The target was a bacterial peptidase C39 domain-containing protein.

Target sequence: MELIMQPTFSTCGQACIAMIAGKNVEEVIRDMKTDGATSIGQLIGILDFYGIGHAERNKRISKKNPVPYKYSILTVHTDAGYTHWTLLCDNKYYAPEFGLIEGEYTHGKITSFLEIYAE

Starting minibinder sequence: MVLPQILQQLVRDAPMKTRLRAFGLMRELEQRAGVRRVREVLERFQARSARGDFDADAAVRELERILRAL

The predicted pose of the binder on its target:
Amino acid sequence: MELIMQPTFSTCGQACIAMIAGKNVEEVIRDMKTDGATSIGQLIGILDFYGIGHAERNKRISKKNPVPYKYSILTVHTDAGYTHWTLLCDNKYYAPEFGLIEGEYTHGKITSFLEIYAE
Amino acid sequence: MVLPQILQQLVRDAPMKTRLRAFGLMRELEQRAGVRRVREVLERFQARSARGDFDADAAVRELERILRAL
């Protein structure tokens, strides 16, 4: 997977989709018809549009789900109080805002995930 | 040009809390006033940095003032 940094401050979702779909972020922005912040429903919608498999819905990390899945879009709540999308793939964080992180994610709290199915 | 990376370089020596605050404020400015306005603000900050006049805490306060005036 090739890291794609978000080109603007609101485009973390589109950058995650670009990494998953093997597309550039401008193409994803065009196909999603927004360069603004994205909801989980918009991310699911564009994954469906590209024919990319994923779990039916976002799951909260809890005692029942204590570990993120290997290939997931992650919801992060930063210590500054905003939410951010990042990608987990092969035990690495491909963070559109922060870059590649090989180890503990320290820029906020990961609260939920949407599993992405390879292929 | 990757706009968040410009800000990251400007605030690289600031405490994590300040850096995250600056990022959140820029995200809000982008949502309310558009990317062109964000680019203009970043250019002003870069000019201050080139002169040795950039202060991350002052930049955060300026962003807060800009957002209040919208």
């Amino acid at each position: 997977m090739e890291l794609i940094m978000q080109p603007t401050f609101s485009t973390c979702g589109q950058a995650c989709i670009a990494m998953i779909a093997g597309k550039n972020v401008e193409e994803v922005i065009r196909d999603m018809k927004t360069d603004g912040a994205t909801s989980i429903g918009q991310l699911i919608g564009i994954l469906d549009f590209y024919g990319i498999g994923h779990a039916e819905r976002n799951k909260r990390i809890s005692k029942k789900n204590p570990v993120p899945y290997k290939y997931s879009i992650l919801t992060v709540h930063t210590d500054a109080g905003y939410t951010h999308w990042t990608l987990l793939c092969d035990n690495k964080y491909y963070a559109p805002e922060f870059g590649l992180i090989e180890g503990e994610y320290t820029h906020g709290k990961i609260t939920s995930f949407l599993e992405i199915y390879a292929e | 040009m990757v706009l968040p990376q410009i800000l990251q370089q400007l605030v690289r020596d600031a405490p994590m809390k300040t850096r995250l605050r600056a990022f959140g404020l820029m995200r809000e400015l982008e949502q309310r006033a558009g990317v062109r306005r964000v680019r203009e603000v970043l250019e002003r900050f870069q000019a201050r940095s080139a002169r040795g006049d950039f202060d991350a805490d002052a930049a955060v306060r300026e962003l807060e003032r800009i957002l209040r005036a919208l």

All structures and effects on binding described here were computed, and none has been tested by experiment.

The first design carried L3K+F23A+R39E. Binder L3 had rested against target F9 and shared a backbone hydrogen bond with target P7, binder F23 had touched target E97, and binder R39 had no steady partner. The predicted effect on affinity was strongly detrimental. The variant could not be placed on the target with confidence. A charge beside the aromatic ring of target F9 may have been costly, but the three changes were not separated. The starting design remained the current lead.

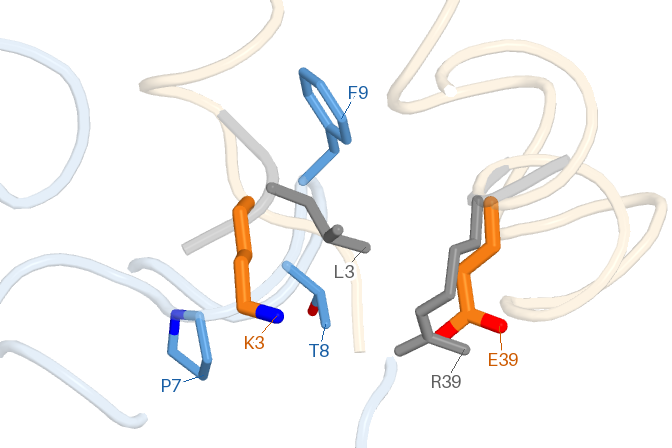
L3K and R39E laid onto the earlier pose near target P7, T8 and F9, with old side chains gray, new ones orange and target residues blue. Here and below, any dashes link polar atoms that lie close in one sampled model; the discussion ignores those that don't recur across predictions.

G24I+Q31E altered two residues of binder helix 2. G24 had only grazed target Y82, and Q31 had grazed target S10 and A37. Predicted affinity was far lower than for the current lead. No reliable bound arrangement emerged. A branched side chain may not have fitted where glycine sat, or the added negative charge may have been unwelcome. Both changes were dropped.

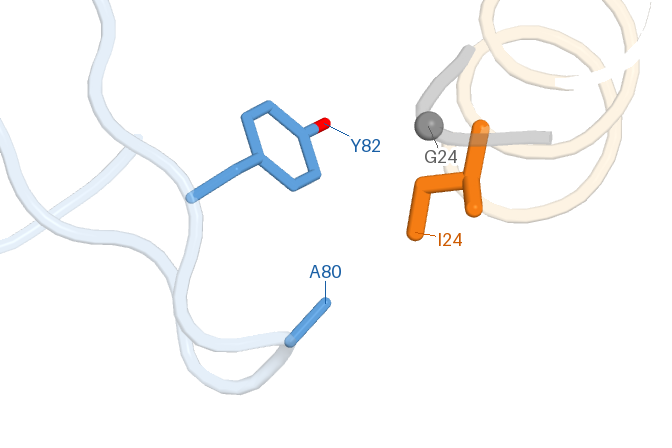
G24I beside target A80 and Y82.

L20H replaced a helix 2 leucine that had leaned on target F98. Given this change, the model expected greatly improved binding. The histidine kept that contact, packed against target D79 and H107, and formed hydrogen bonds with both. Its ring offers a flat surface as well as hydrogen-bonding nitrogens, which probably suited this partly aromatic, partly polar patch better than a hydrocarbon did. This design became the current lead.

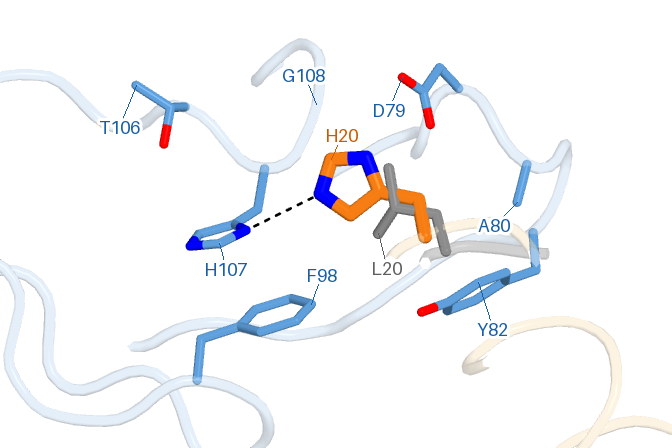
L20H among target D79, Y82, F98 and H107.

V2T changed the binder's N-terminal loop, where valine had brushed target M5, Q6 and P7. It was evaluated for its effect on binding, and the prediction was favorable. Threonine settled against target P7, although binder L3 lost its backbone hydrogen bond to that residue and binder R27 lost its packing on target Y82. Threonine is close to valine in size, and its hydroxyl may have suited the exposed loop better, but the contacts did not clearly explain the gain. V2T was carried forward.

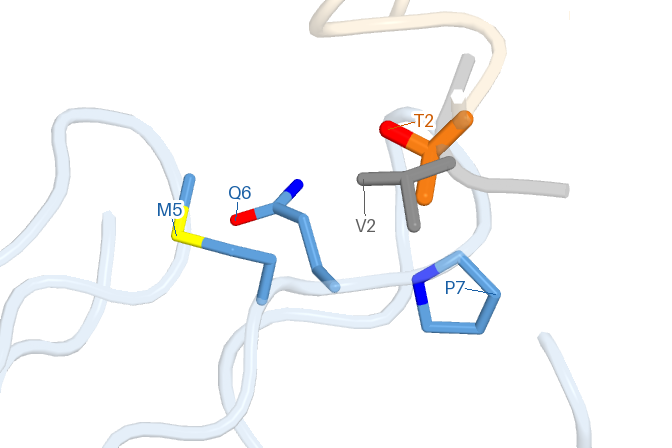
V2T next to target M5, Q6 and P7.

L3M exchanged the helix 1 leucine that lay against target F9. Essentially no effect on affinity was expected. Methionine touched target T8 instead, and binder L42 also lost contact with target F9. The position seemed to accept either of these similarly sized nonpolar side chains. The current lead kept L3.

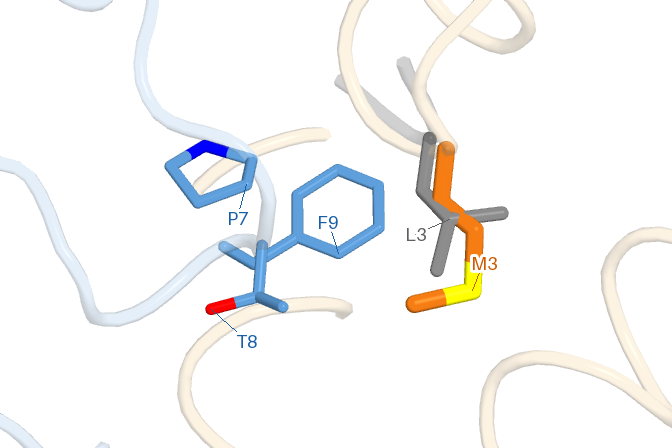
L3M near target P7, T8 and F9.

F23A+R27K changed two residues a turn apart on binder helix 2. F23 had touched target F9, Y82 and E97, while R27 had touched target F9 and hydrogen-bonded to the backbone of target T83. Modeled affinity was higher than for the current lead. Lysine preserved both interactions of the arginine, and alanine still reached target Y82. Elsewhere, binder T2 gained contact with target M5, binder P4 with target Q6, and binder L3 recovered its backbone bond to target P7. Less bulk on helix 2 may have let the N-terminus seat more closely. The pair was adopted, with neither change credited alone.

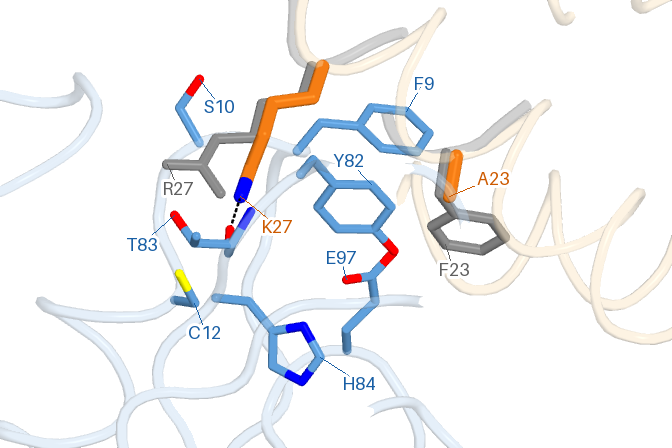
F23A and R27K with target F9, Y82, T83 and E97.

M26S shortened a helix 2 side chain that had packed against target F9. With serine there, the model expected sharply diminished binding. It found no convincing placement for the binder. Since this was a single change, the likely reading was that position 26 needed nonpolar bulk to cover the target's phenyl ring, which a small polar residue could not supply. M26 stayed.

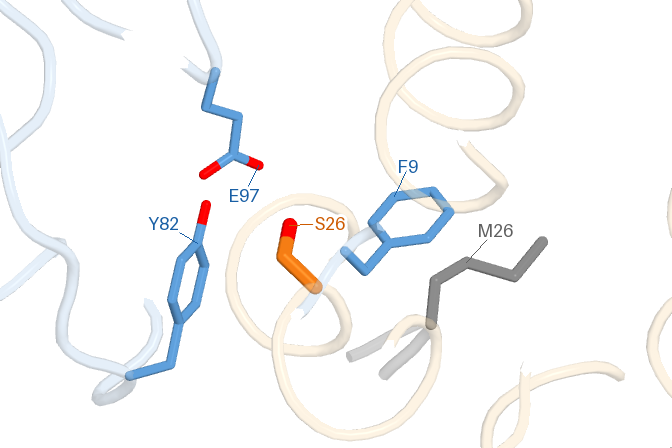
M26S laid onto the earlier pose, near target F9, Y82 and E97.

Next came P4A+Q5A+K27R. Binder P4 had contacted target Q6, T8 and F9, and binder Q5 had contacted target M5. Binder K27 had engaged target F9 and the backbone of target T83. The computed call on binding was strongly unfavorable. In the binder, A4 no longer reached target T8 and A5 had no steady contact, although R27 added target Y82 and L3 added target T8. Weaker packing at the start of helix 1 plausibly outweighed those additions, though the arginine may also have contributed. None of the changes was kept.

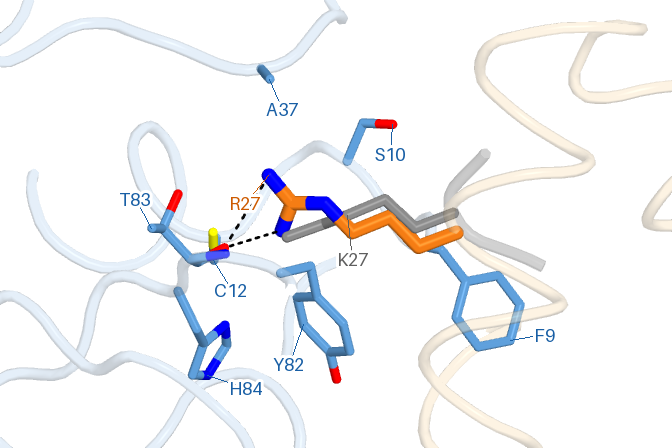
K27R near target F9, Y82 and T83.

K17R+H20V altered the early part of binder helix 2. K17 had touched target D79, while H20 had packed against target T78, D79, F98 and H107 and hydrogen-bonded to D79 and H107. The modeled effect on affinity was severely detrimental. Valine retained only target T78, arginine had no lasting contact, and binder T2 and A23 lost target M5 and Y82, respectively. Losing the histidine's hydrogen bonds was the likeliest cause, in line with the gain from L20H, but K17R was not cleared. The current lead stood.

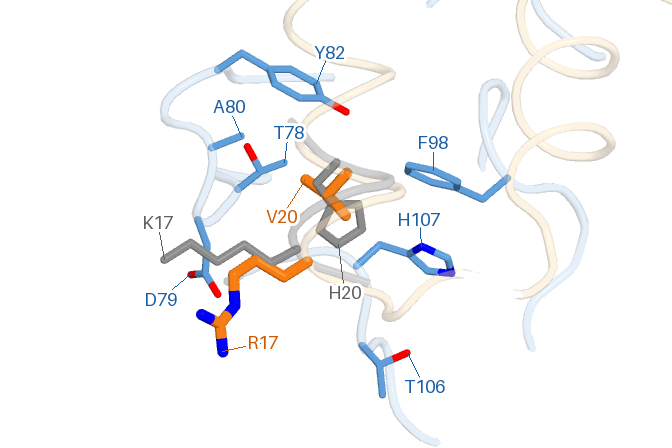
H20V and K17R with target T78, D79, F98 and H107.

L7R+R21K+V35G involved all three binder helices. L7 had lain against target F9, R21 had skimmed target A80, and V35 had rested on target T8. Predicted affinity fell far below that of the current lead. The modeled complex was too uncertain for contacts to be read. Placing a charge near target F9 and removing a side chain from beside target T8 could each have disrupted the packing, and glycine also tends to destabilize helices. The design was set aside.

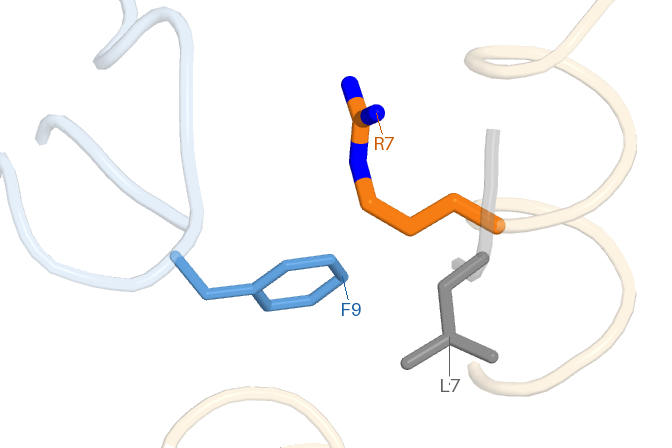
L7R laid onto the earlier pose beside target F9.

Another design combined L3F+H20F+R21K. Binder L3 had contacted target F9 and the backbone of target P7, binder H20 had engaged target T78, D79, F98 and H107, and binder R21 had hardly reached target A80. The model expected much diminished binding. Binder F3 kept the leucine's contacts and added target T8, but F20 touched only target D79 and K21 had no steady partner. Binder T2 and Q5 lost target M5, and T2 lost a hydrogen bond to the backbone of target Q6. The result suggested that an aromatic ring without nitrogens could not replace histidine, although the N-terminal losses may have mattered too. Nothing was carried forward.

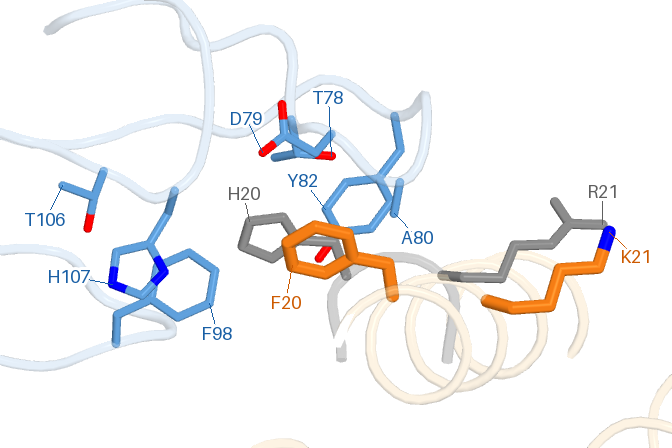
H20F and R21K near target D79, A80, F98 and H107.

T2M replaced the binder threonine that had packed along target M5, Q6 and P7 and hydrogen-bonded to the backbone of Q6. Its effect on binding was evaluated, and the prediction was strongly unfavorable. Methionine kept only the contact with target P7. A longer side chain without a hydroxyl probably could not reproduce the threonine's close fit to the target backbone. T2 was retained.

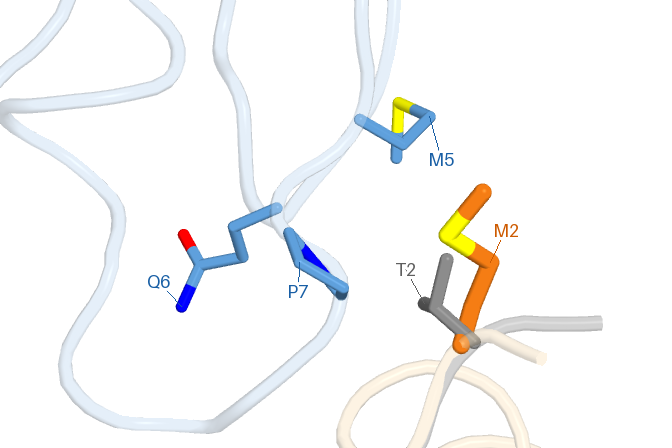
T2M beside target M5, Q6 and P7.

T2Y put an aromatic residue in place of the same threonine, with its contacts to target M5, Q6 and P7. The expected effect on affinity was detrimental. Tyrosine touched all three residues but lacked the hydrogen bond to target Q6. Binder Q5 lost target M5, while binder Q8 gained a hydrogen bond to the backbone of target E97. The preserved packing may explain why the penalty was smaller than with methionine, while the tyrosine hydroxyl probably sat too far out to substitute for threonine's. The current lead was unchanged.

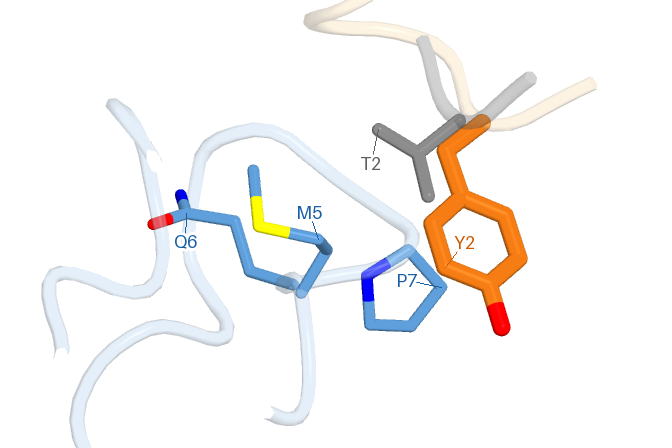
T2Y alongside target M5, Q6 and P7.

A23Q+E30T changed two positions on binder helix 2. A23 had touched target Y82. E30 had packed against target T8 and F9, with hydrogen bonds to target T8 and S10 and to the backbone of target F9 and S10. Computed affinity was far lower than for the current lead. No trustworthy complex was obtained. Threonine lacks the reach and charge of glutamate and probably could not sustain that network, although a larger residue at position 23 may have added to the loss. Both changes were discarded.

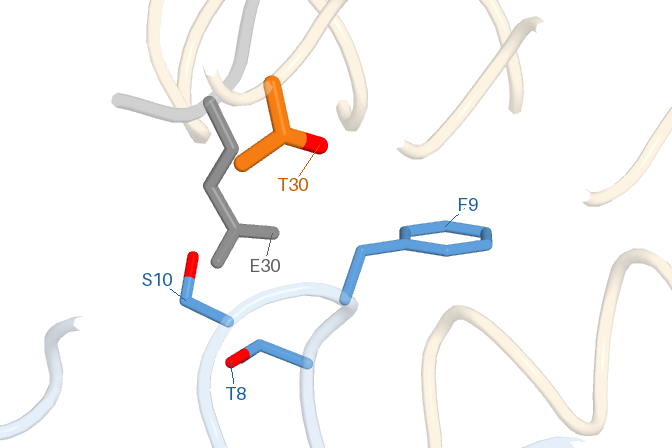
E30T with target T8, F9 and S10.

Q31N shortened a helix 2 glutamine that had made only glancing contact with target S10 and A37. Given this change, the model expected essentially unaltered binding. Asparagine had no steady contact, which suggested that the glutamine had contributed little. Q31 stayed in the current lead.

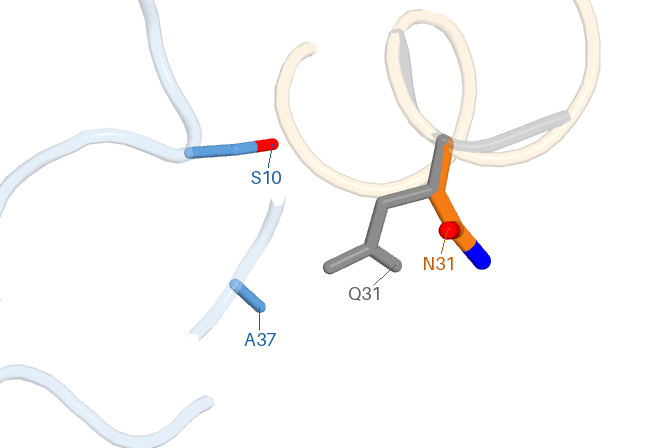
Q31N near target S10 and A37.

Q31V placed a branched nonpolar residue at the same site, on the fringe of target S10 and A37. The predicted call on binding was neutral. Valine just brushed target S10. With glutamine, asparagine and valine faring alike, this position appeared peripheral, at least for uncharged side chains. The change was not adopted.

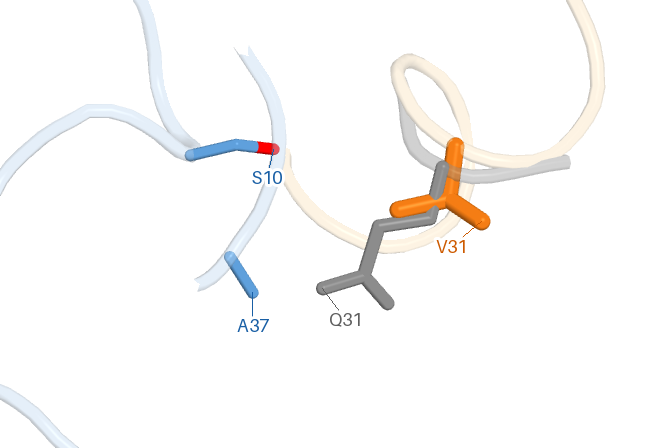
Q31V beside target S10 and A37.

Q8N+M26F+K27L spanned binder helices 1 and 2. Q8 had grazed target F98, M26 and K27 had both packed against target F9, and K27 had hydrogen-bonded to the backbone of target T83. The predicted effect on affinity was beneficial. Binder N8 formed a hydrogen bond to the backbone of target E97, and F26 lay against target F9. Binder L27 gave up the bond to target T83 but packed against target F9, S10 and Y82. A more nonpolar enclosure for target F9 and the new hydrogen bond could each have helped. All three changes entered the current lead together.

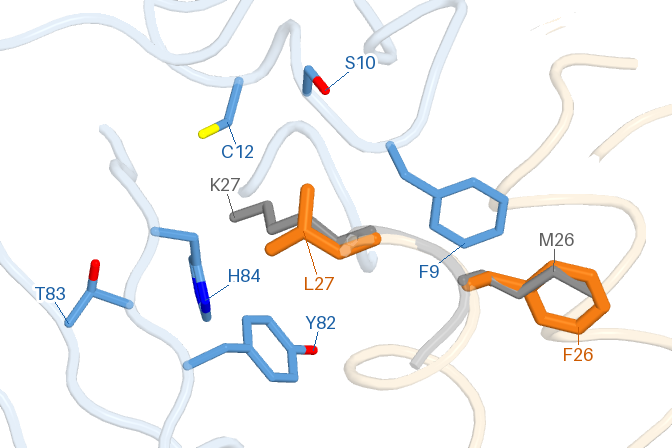
M26F and K27L with target F9, S10, Y82 and T83.

Q5Y+M16P+E30R followed. Binder Q5 had touched target M5, binder M16 had touched target H107, and binder E30 had held the hydrogen bonds to target T8, F9 and S10. Modeled affinity was far lower than for the current lead. The binder had no dependable position on the target. Arginine cannot accept hydrogen bonds as glutamate does, which made E30R a plausible cause, but proline in helix 2 and the bulkier tyrosine were also suspects. The design was not kept.

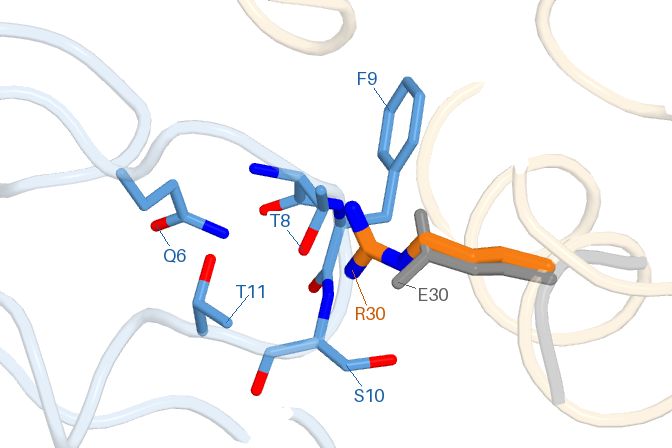
E30R laid onto the earlier pose near target T8, F9 and S10.

A23F+L27R restored two starting residues of the binder. A23 had contacted target Y82, and L27 had contacted target F9, S10 and Y82. Given this pair, the model expected diminished binding. Phenylalanine reached target F9, Y82, E97 and F98, and arginine traded the contact with target S10 for a hydrogen bond to the backbone of target T83. However, binder T2 lost target M5 and binder L3 lost its backbone bond to target P7. Both interactions had appeared with F23A+R27K, supporting the idea that bulk here compromised the fit of the N-terminus. The current lead was retained.

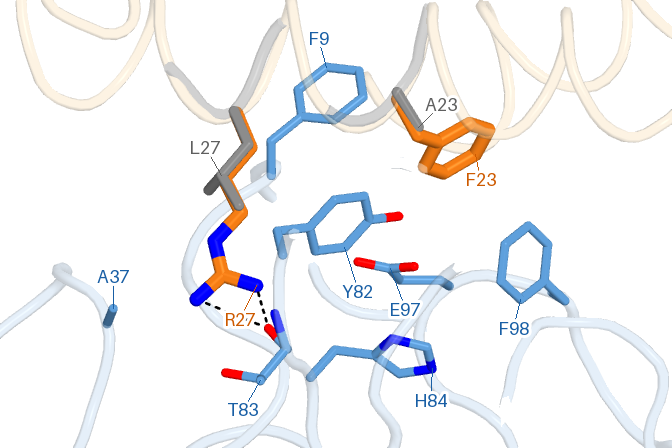
A23F and L27R among target F9, Y82, T83, E97 and F98.

The best design overall carried V2T+Q8N+L20H+F23A+M26F+R27L relative to the start. It was predicted to bind far better than the starting design, and its interface was modeled with confidence.

Final sequence: MTLPQILNQLVRDAPMKTRHRAAGLFLELEQRAGVRRVREVLERFQARSARGDFDADAAVRELERILRAL

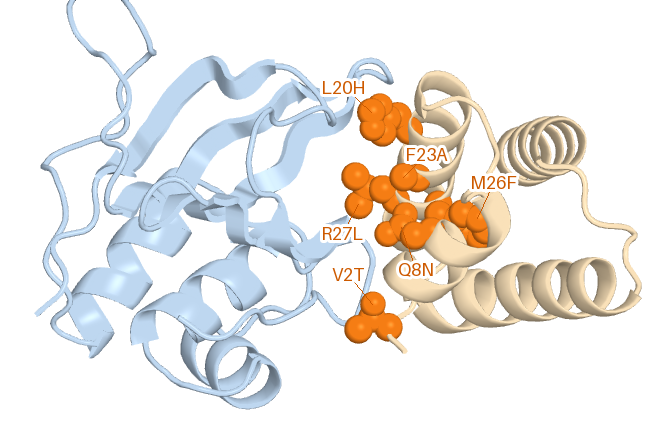
The whole final complex, with the target pale blue, the binder pale orange and side chains that differ from the start as orange spheres.

Taken together, the predictions favored a binder that surrounded target F9 with nonpolar side chains, here L3, P4, L7, F26, L27 and V38, with binder V35 against target T8. Methionine was tolerated at binder position 3, and position 26 appeared to need a large hydrophobic residue such as methionine or phenylalanine. Beside this cluster, binder E30 hydrogen-bonded to the target loop from T8 to S10. Both designs that replaced it fared far worse, though each carried other changes.

The clearest single preferences in the binder were histidine at position 20, bridging target D79 and H107 while touching target F98, and a small polar threonine at position 2, alongside target M5 to P7. Alanine at 23, leucine at 27 and asparagine at 8 were favored only as parts of combinations, and position 31 accepted several uncharged residues.

The predictions argued against a small polar residue at binder position 26 and long or bulky ones at position 2. With less certainty, since the changes came in groups, they also disfavored positive charge at positions 3, 7 and 30. The bulky pairing of F23 with R27 was disfavored as well, apparently because its broader contacts came at the expense of the binder's N-terminal fit against the target loop.